The surface this binder covers on the septum formation inhibitor MinC, from an unclassified Lachnospiraceae bacterium, spans a helical face and neighbouring strands and loops. It mixes hydrophobic side chains with charged and polar ones.

The target sequence, which may be one domain of the protein, is: MTEDVMIKSYSHGLLLVLNPKSPIEDVLTTICRKFAQGREFFGSADLVLSIEGRKLSDEETDAVVQAIELNSDVHISLISLNDKMWDTRAIGQKERFYFDKAAENAKIIPRSLHSAEKVVSDTGVLILGDVPEDATVEADGNLIVTGIIRGHVLAGATIGESAYILAGGIEDAEVTIYKTSEAFRIKKKKRLLSNENEMILVQLIDGQLSCKAYEQEIL

The starting design, an 87-residue minibinder with a short strand and two helices, is: MKIIFRFNGFRFASDDGSGFLSQAELERFMIRFLKRRLKVARFLLKVLDKKGDDSDEDVKRVIRKLKRQRRQYEIIIAFLESLLRRQ

Predicted starting complex, target first:
Amino acid sequence: MTEDVMIKSYSHGLLLVLNPKSPIEDVLTTICRKFAQGREFFGSADLVLSIEGRKLSDEETDAVVQAIELNSDVHISLISLNDKMWDTRAIGQKERFYFDKAAENAKIIPRSLHSAEKVVSDTGVLILGDVPEDATVEADGNLIVTGIIRGHVLAGATIGESAYILAGGIEDAEVTIYKTSEAFRIKKKKRLLSNENEMILVQLIDGQLSCKAYEQEIL
Amino acid sequence: MKIIFRFNGFRFASDDGSGFLSQAELERFMIRFLKRRLKVARFLLKVLDKKGDDSDEDVKRVIRKLKRQRRQYEIIIAFLESLLRRQ
């Protein structure tokens, strides 16, 4: 095997065959390159990842997943490691049960939303990605979006005026907290955030939406 | 072949066992989840920085994306922690 990584794709899965003689740095670099170059081929999908060819630590496995997801529109929902040690972990199964239940209640979406996707949550929502133009988010609680909001979002449907929205940016979007809405339009130089050191905090203050930059303060 | 889910071992228990989380429990869960993602982002950055400036443009673009992602997780974690201190 002369390559650092071989990728095999099928309808619901990815198989990565990792060269055991390659430094992990070369393996991760090649994964980044291949998925960035193949973005259109891989498309937007929720896939099962299989890893063969070498054993990886937990940290290395998580890094492989991040390398794939950062460089593509693919989300890895499951990992198959061909590792028999996983079948007896009662603690891991218990933790997964509670994590799955908490994620259902908190509604954590570790990807950008798809075109026309609608998210409705009885609680707060955390999205690690973008909300595209035709997507809708309705959260009874608070909303956090690491990417750009371009669709319709509602926070605080139940918790009311105390709700917040924290976002990487807001462009040409309809934003609502509780019952107060505002349209954001990029042509008016409002809230296109390319700044690496801050995020946009939206709150309802004195009956009006307040949009301001938030960055970590030195304590 | 066995399929194994891998999450960071987070767990919650509601006060009444219903699975419903308070706002503070939700915020603590998000902090733990983001701290796990932050650790992975830092590890991947450390690994990719060993390639130095000889990396191709695709890898350099990934490094920039990772640095922004790392910073966003730091900001969100700090924001949530500040809210919890006020409660």

Every structure and outcome here comes from prediction, and none has been measured. Each variant is built from the working design, the best so far, and ranked against it. Edits always refer to binder residues.

What does L44K do to the first helix, where Leu44 rests against the target's Leu28, Gln66 and Ala67? The variant ranks lower. Lys44 finds no lasting partner, the binder settles differently, and its Arg36, Val40 and Phe43 lose contacts. A charged side chain probably suits this largely nonpolar spot poorly.

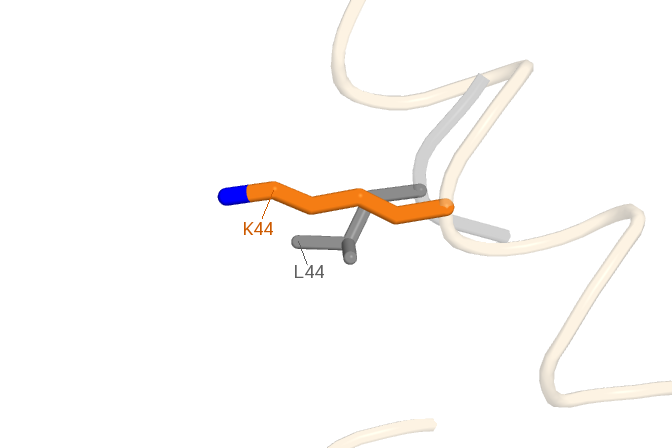
L44K, with the old side chain gray and the new one orange, and the old binder laid onto the new pose; target residues, blue in the close-ups, are too distant to be drawn here. Only one of the repeated predictions is pictured each time, with dashes for its possible hydrogen bonds; the text goes by what most predictions agree on, which may be fewer bonds.

How do R6Y, D56W and F79V fare together? Arg6, in a loop, grazes the target's Trp86, loop residue Asp56 forms a salt bridge with its Arg33, and Phe79, in the second helix, nestles among its Tyr164, Leu166, Leu201 and Tyr214. This combination ranks lower. Tyr6 meets Leu81, Trp56 lies against Arg33 without the charge pairing, and Val79 keeps only Leu166 and Tyr214. The lost salt bridge or the smaller side chain at 79 could be responsible.

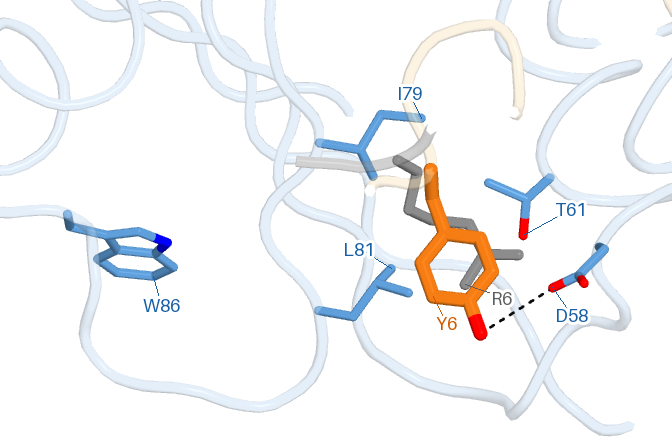
R6Y, with target residues Asp58, Thr61, Ile79, Leu81 and Trp86.

What if F79G alone removes the ring from that cluster of target tyrosines and leucines? The result is a lower rank. Gly79 only brushes the target's Leu166 and Met199, the binder moves, and its Arg71 and Gln72 lose hydrogen bonds. The likely cost is an unfilled hydrophobic site, and glycine also tends to destabilize helices.

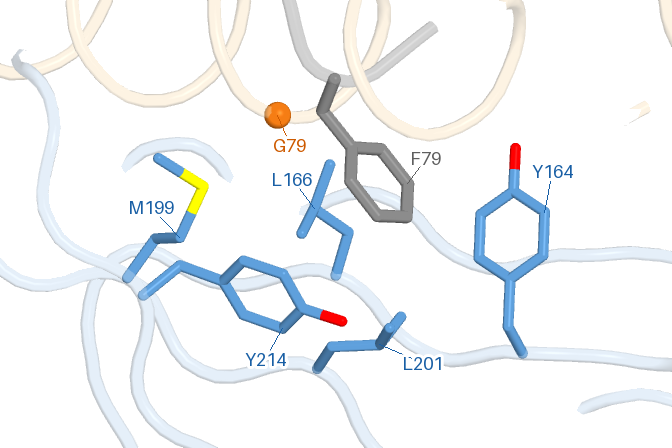
F79G, with target residues Tyr164, Leu166, Met199, Leu201 and Tyr214.

Where do R37L, Q69R and F79N leave the design? Arg37, in the first helix, leans on the target's Leu128, Gln69, in the second, skims its Gln66 and Leu70, and Phe79 occupies the hydrophobic cluster. The variant ranks far lower. No reliable arrangement of the complex emerges, so new contacts cannot be read. A polar amide in place of Phe79 is a plausible cause, though the other edits may contribute.

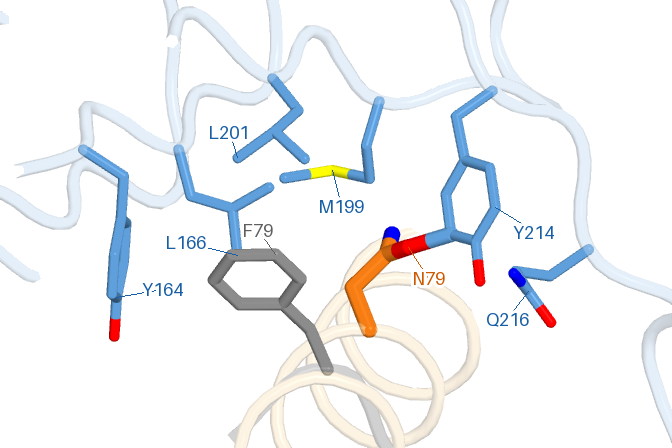
F79N, with target residues including Tyr164, Leu166, Leu201 and Tyr214.

What follows from the helix edits E27D, K51A and A78V? Glu27 lies at the fringe of the target's Asn142 and Tyr164, Lys51 pairs with its Asp26, and Ala78 touches its Gln216. The rank is about the same, and the edits are not kept. Asp27 has no regular partner, Ala51 just reaches Thr29, and Val78 still meets Gln216. The Lys51 salt bridge seems dispensable in this combination.

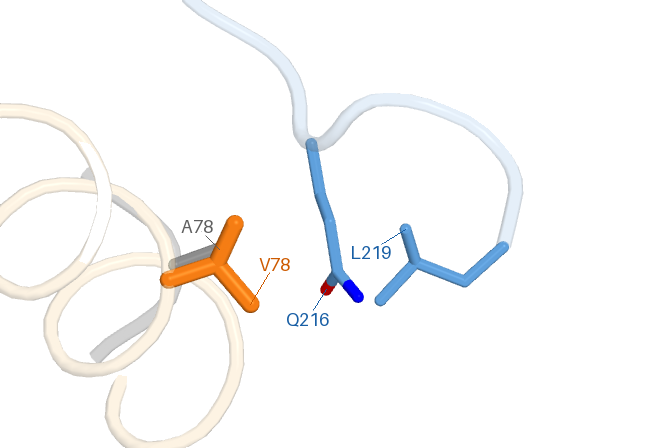
A78V, with target residues Gln216 and Leu219.

How does L44I compare with the leucine that sits against the target's Leu28, Gln66 and Ala67? The two rank about level, so leucine stays. Ile44 contacts the target's Ala63 and Gln66. Taken with the lysine result, this suggests that hydrophobic character matters more here than exact shape.

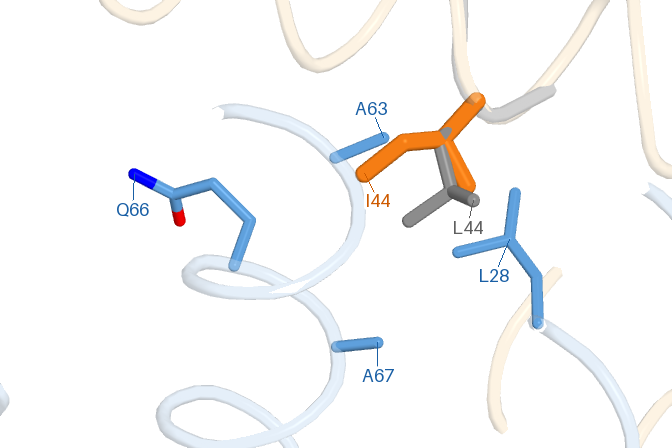
L44I, with target residues Leu28, Ala63, Gln66 and Ala67.

What is the effect of I4S, F43L and V47T? Ile4, in the strand, has no consistent target contact. In the first helix, Phe43 covers the target's Glu59, Glu60 and Ala63, and Val47 meets its Glu25 and Leu28. The rank hardly moves, and the working design stands. Ser4 is likewise unengaged, Leu43 keeps only Glu59, and Thr47 retains valine's partners, probably because their shapes are similar. A new salt bridge from the binder's Lys39 to Glu59 may offset the losses.

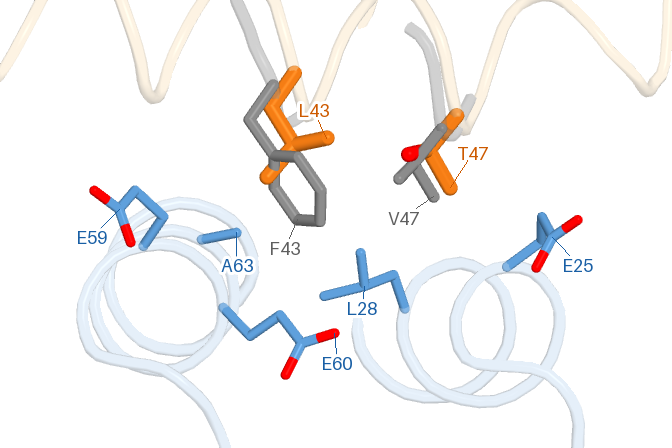
F43L and V47T, with target residues Glu25, Leu28, Glu59, Glu60 and Ala63.

What about N8T, at a loop asparagine with no regular hold on the target? This variant ranks higher and becomes the working design. Thr8 has no regular partner either, although the binder's Glu27 gains a hydrogen bond to the target's Tyr164. The local contacts do not explain the gain; an effect on loop shape is one possibility.

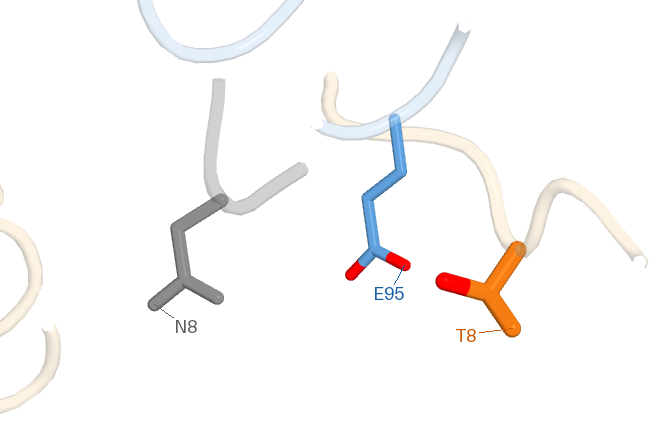
N8T, with the old binder laid onto the new pose and the target's Glu95 drawn.

How does the design respond to L21I, A41R and I76E? Leu21, in a loop, grazes the target's Ala106, Ala41 in the first helix has no stable contact, and Ile76 in the second presses on the target's Ile144 and Met199. It ranks far lower, and the prediction yields no trustworthy placement of the binder. Burying a glutamate against nonpolar side chains would be costly, which makes I76E a suspect, but it is not tested alone.

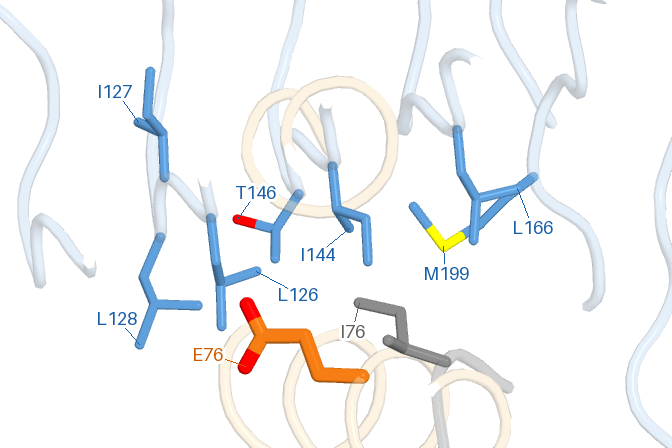
I76E, with the variant laid onto the earlier design's pose, near target residues including Leu126, Ile144, Leu166 and Met199.

What does M1I do at the start of the chain, where Met1 makes no persistent contact? The ranking is essentially unchanged, and the edit is dropped. Ile1 merely brushes the target's Ser80, as might be expected of a loose terminus. The bond from the binder's Glu27 to the target's Tyr164 disappears, which argues against its being decisive.

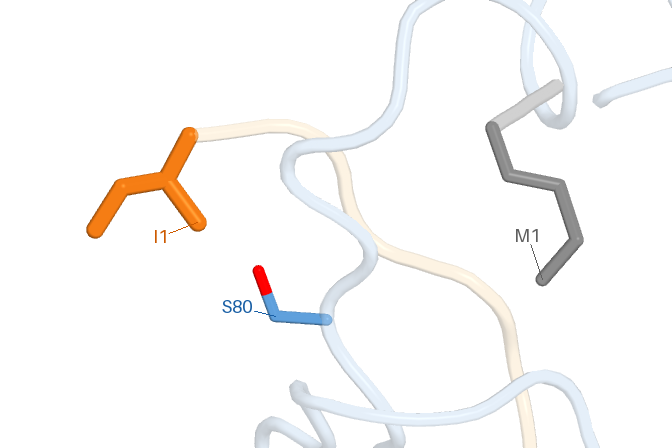
M1I, with the old binder laid onto the new pose and the target's Ser80 drawn.

And F10H, which swaps a loop phenylalanine lacking a fixed partner for a more polar ring? It ranks on a par with the working design and is not adopted. His10 also stays free of the target, so the ring's chemistry probably matters little in this pose.

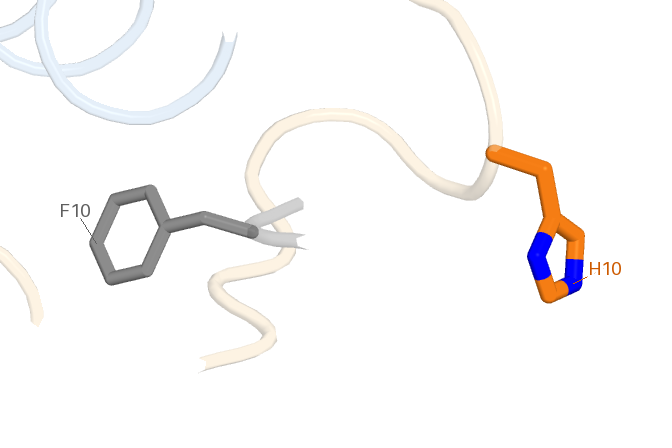
F10H, with the old binder laid onto the new pose and no target residue near enough to draw.

What comes of F7P, F33L and R71N? Loop residue Phe7 has no dependable contact at this stage, Phe33 in the first helix lies against the target's Phe99, Ile108 and Leu128, and Arg71 in the second rests on its Glu196. The variant ranks higher, and all three edits join N8T in the working design. The binder repositions: Pro7 skims the target's His75 and Pro110, Leu33 keeps Ile108, and Asn71 hydrogen-bonds to Asn197 and the backbone of Glu196. The binder's Lys2, Ile3 and Phe5 also gain contacts. A stiffer loop, a smaller side chain at 33 or the new hydrogen bonds might each help, but their shares cannot be separated.

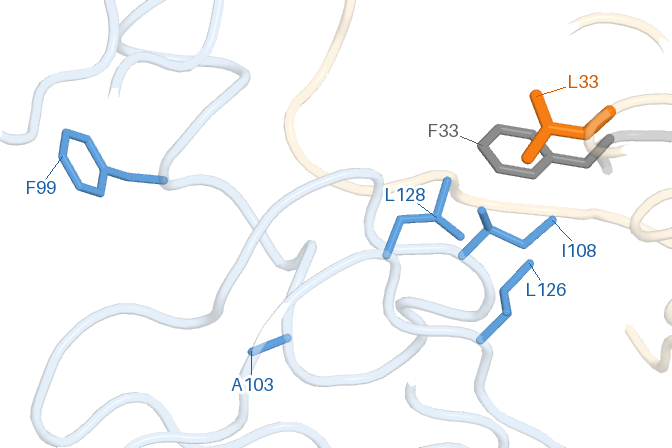
F33L, with target residues Phe99, Ala103, Ile108, Leu126 and Leu128.

How do F12Y, L26Y and A41T, each adding a hydroxyl, affect this design? Loop residue Phe12 leans on the target's Lys107. In the first helix, Leu26 fits against its Lys107, Ile108 and Gly124, and Ala41 grazes its Gln66. Together they rank far lower. Tyr12 only brushes Ile108, Tyr26 retains just Gly124, and Thr41 hydrogen-bonds to Gln66. The binder's Met30 also loses Ile108, so the tyrosines may be disrupting the fit around that residue.

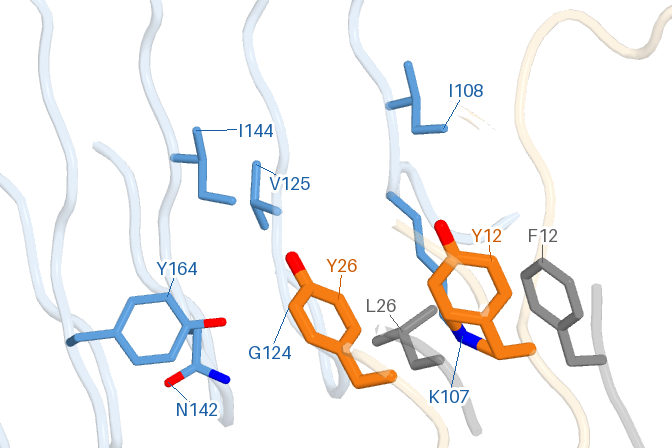
L26Y and F12Y, with target residues including Lys107, Ile108, Gly124 and Val125.

What happens with the helix edits V40G, R68K and L83I? Val40 sits on the target's Asp62, Ala63 and Gln66, and Leu83 on its Tyr164. Arg68 now hydrogen-bonds to the target's Ser194 and the backbone of Asn195, Glu196 and Glu198. The set ranks lower. Gly40 and Lys68 keep only glancing contacts, while Ile83 still meets Tyr164. Lysine preserves the charge but lacks arginine's broad array of hydrogen-bond donors; that, or the gap left at 40, may explain the drop.

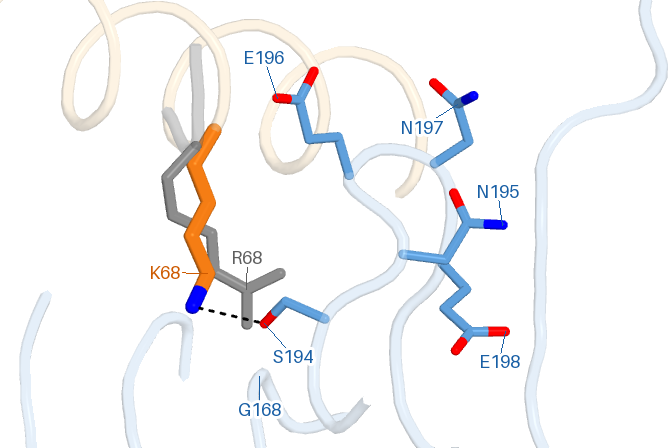
R68K, with target residues Gly168 and Ser194 through Glu198.

Where does a variant with L34F, V40T and Q72D land? In the first helix, Leu34 touches the target's Leu126, and Val40 its Asp62, Ala63 and Gln66. In the second, Gln72 lies against the target's Thr146 and Met199 and hydrogen-bonds to the Thr146 backbone. It ranks far lower. Phe34 extends to Leu128 and Thr146, Thr40 keeps valine's partners, and Asp72 retains only Met199. The binder is displaced, and its Lys2 and Ile4 lose backbone pairing with the target's Leu81 and Ile79. Added bulk at 34 or the shorter, charged residue at 72 may be unsettling the fit.

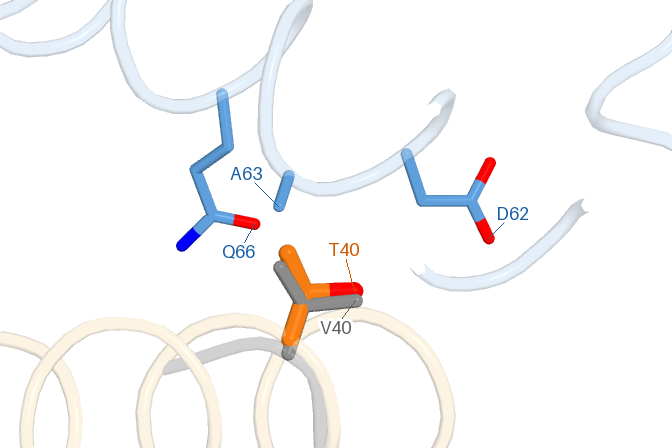
V40T, with target residues Asp62, Ala63 and Gln66.

What does Y73F do by removing the hydroxyl from a second-helix tyrosine that lightly touches the target's Gln66, Leu128 and Thr146? The edit ranks lower. Phe73 still skims Leu128 and Thr146 but no longer Gln66, and farther away the binder's Phe5 and Lys39 lose contacts. The hydroxyl may suit the polar surroundings, though such faint contacts give no clear explanation.

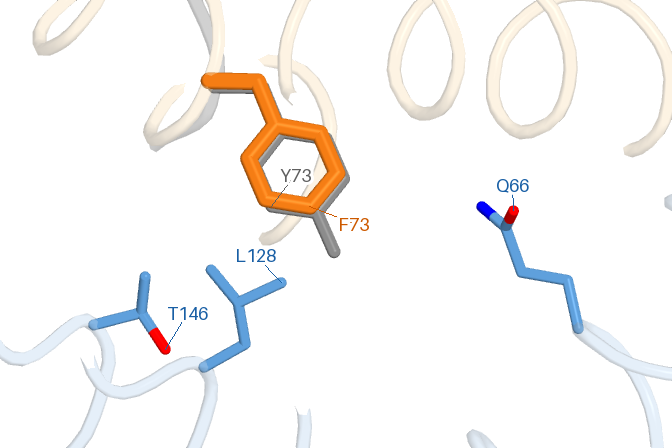
Y73F, with target residues Gln66, Leu128 and Thr146.

What is the outcome of S82K, late in the second helix, where Ser82 has no settled partner? The rank stays about where it is, and serine is retained. Lys82 forms a salt bridge with the target's Glu217, but a pair at the edge of an interface, competing with water, probably adds little.

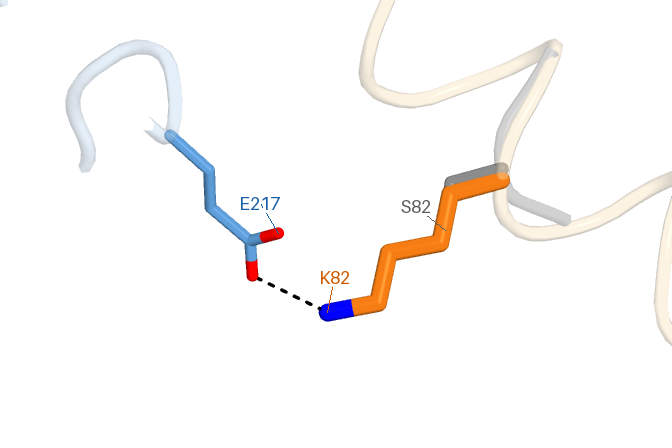
S82K, with the target's Glu217.

The best design overall carries F7P, N8T, F33L and R71N. It ranks higher than the start, and its interface is predicted with confidence.

Its sequence is: MKIIFRPTGFRFASDDGSGFLSQAELERFMIRLLKRRLKVARFLLKVLDKKGDDSDEDVKRVIRKLKRQRNQYEIIIAFLESLLRRQ

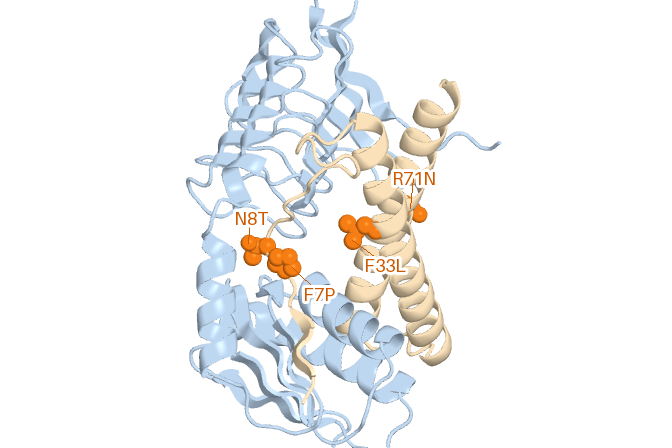
The whole final complex, with the target pale blue, the binder pale orange and the side chains that differ from the start as orange spheres.

For this target, the predictions favor hydrophobic side chains at two binder positions tested singly: a large one such as Phe79 among the target's Tyr164, Leu166, Leu201 and Tyr214, and an aliphatic one at 44 against its helical face. They also prefer tyrosine to phenylalanine at 73, and threonine to asparagine at 8. Combined edits suggest, less firmly, keeping Leu26, Leu34, Val40 and Ile76 for close packing, along with Pro7 and Leu33.

The favored model also pairs the binder's strand with the backbone of the target's Ile79 and Leu81, and uses Arg68, Asn71 and Gln72 to hydrogen-bond to target loops. The changes to avoid appear to be glycine or charge at hydrophobic contacts, and possibly extra bulk at 26 and 34. Salt bridges at the rim, as at 51 and 82, seem to add little to predicted binding.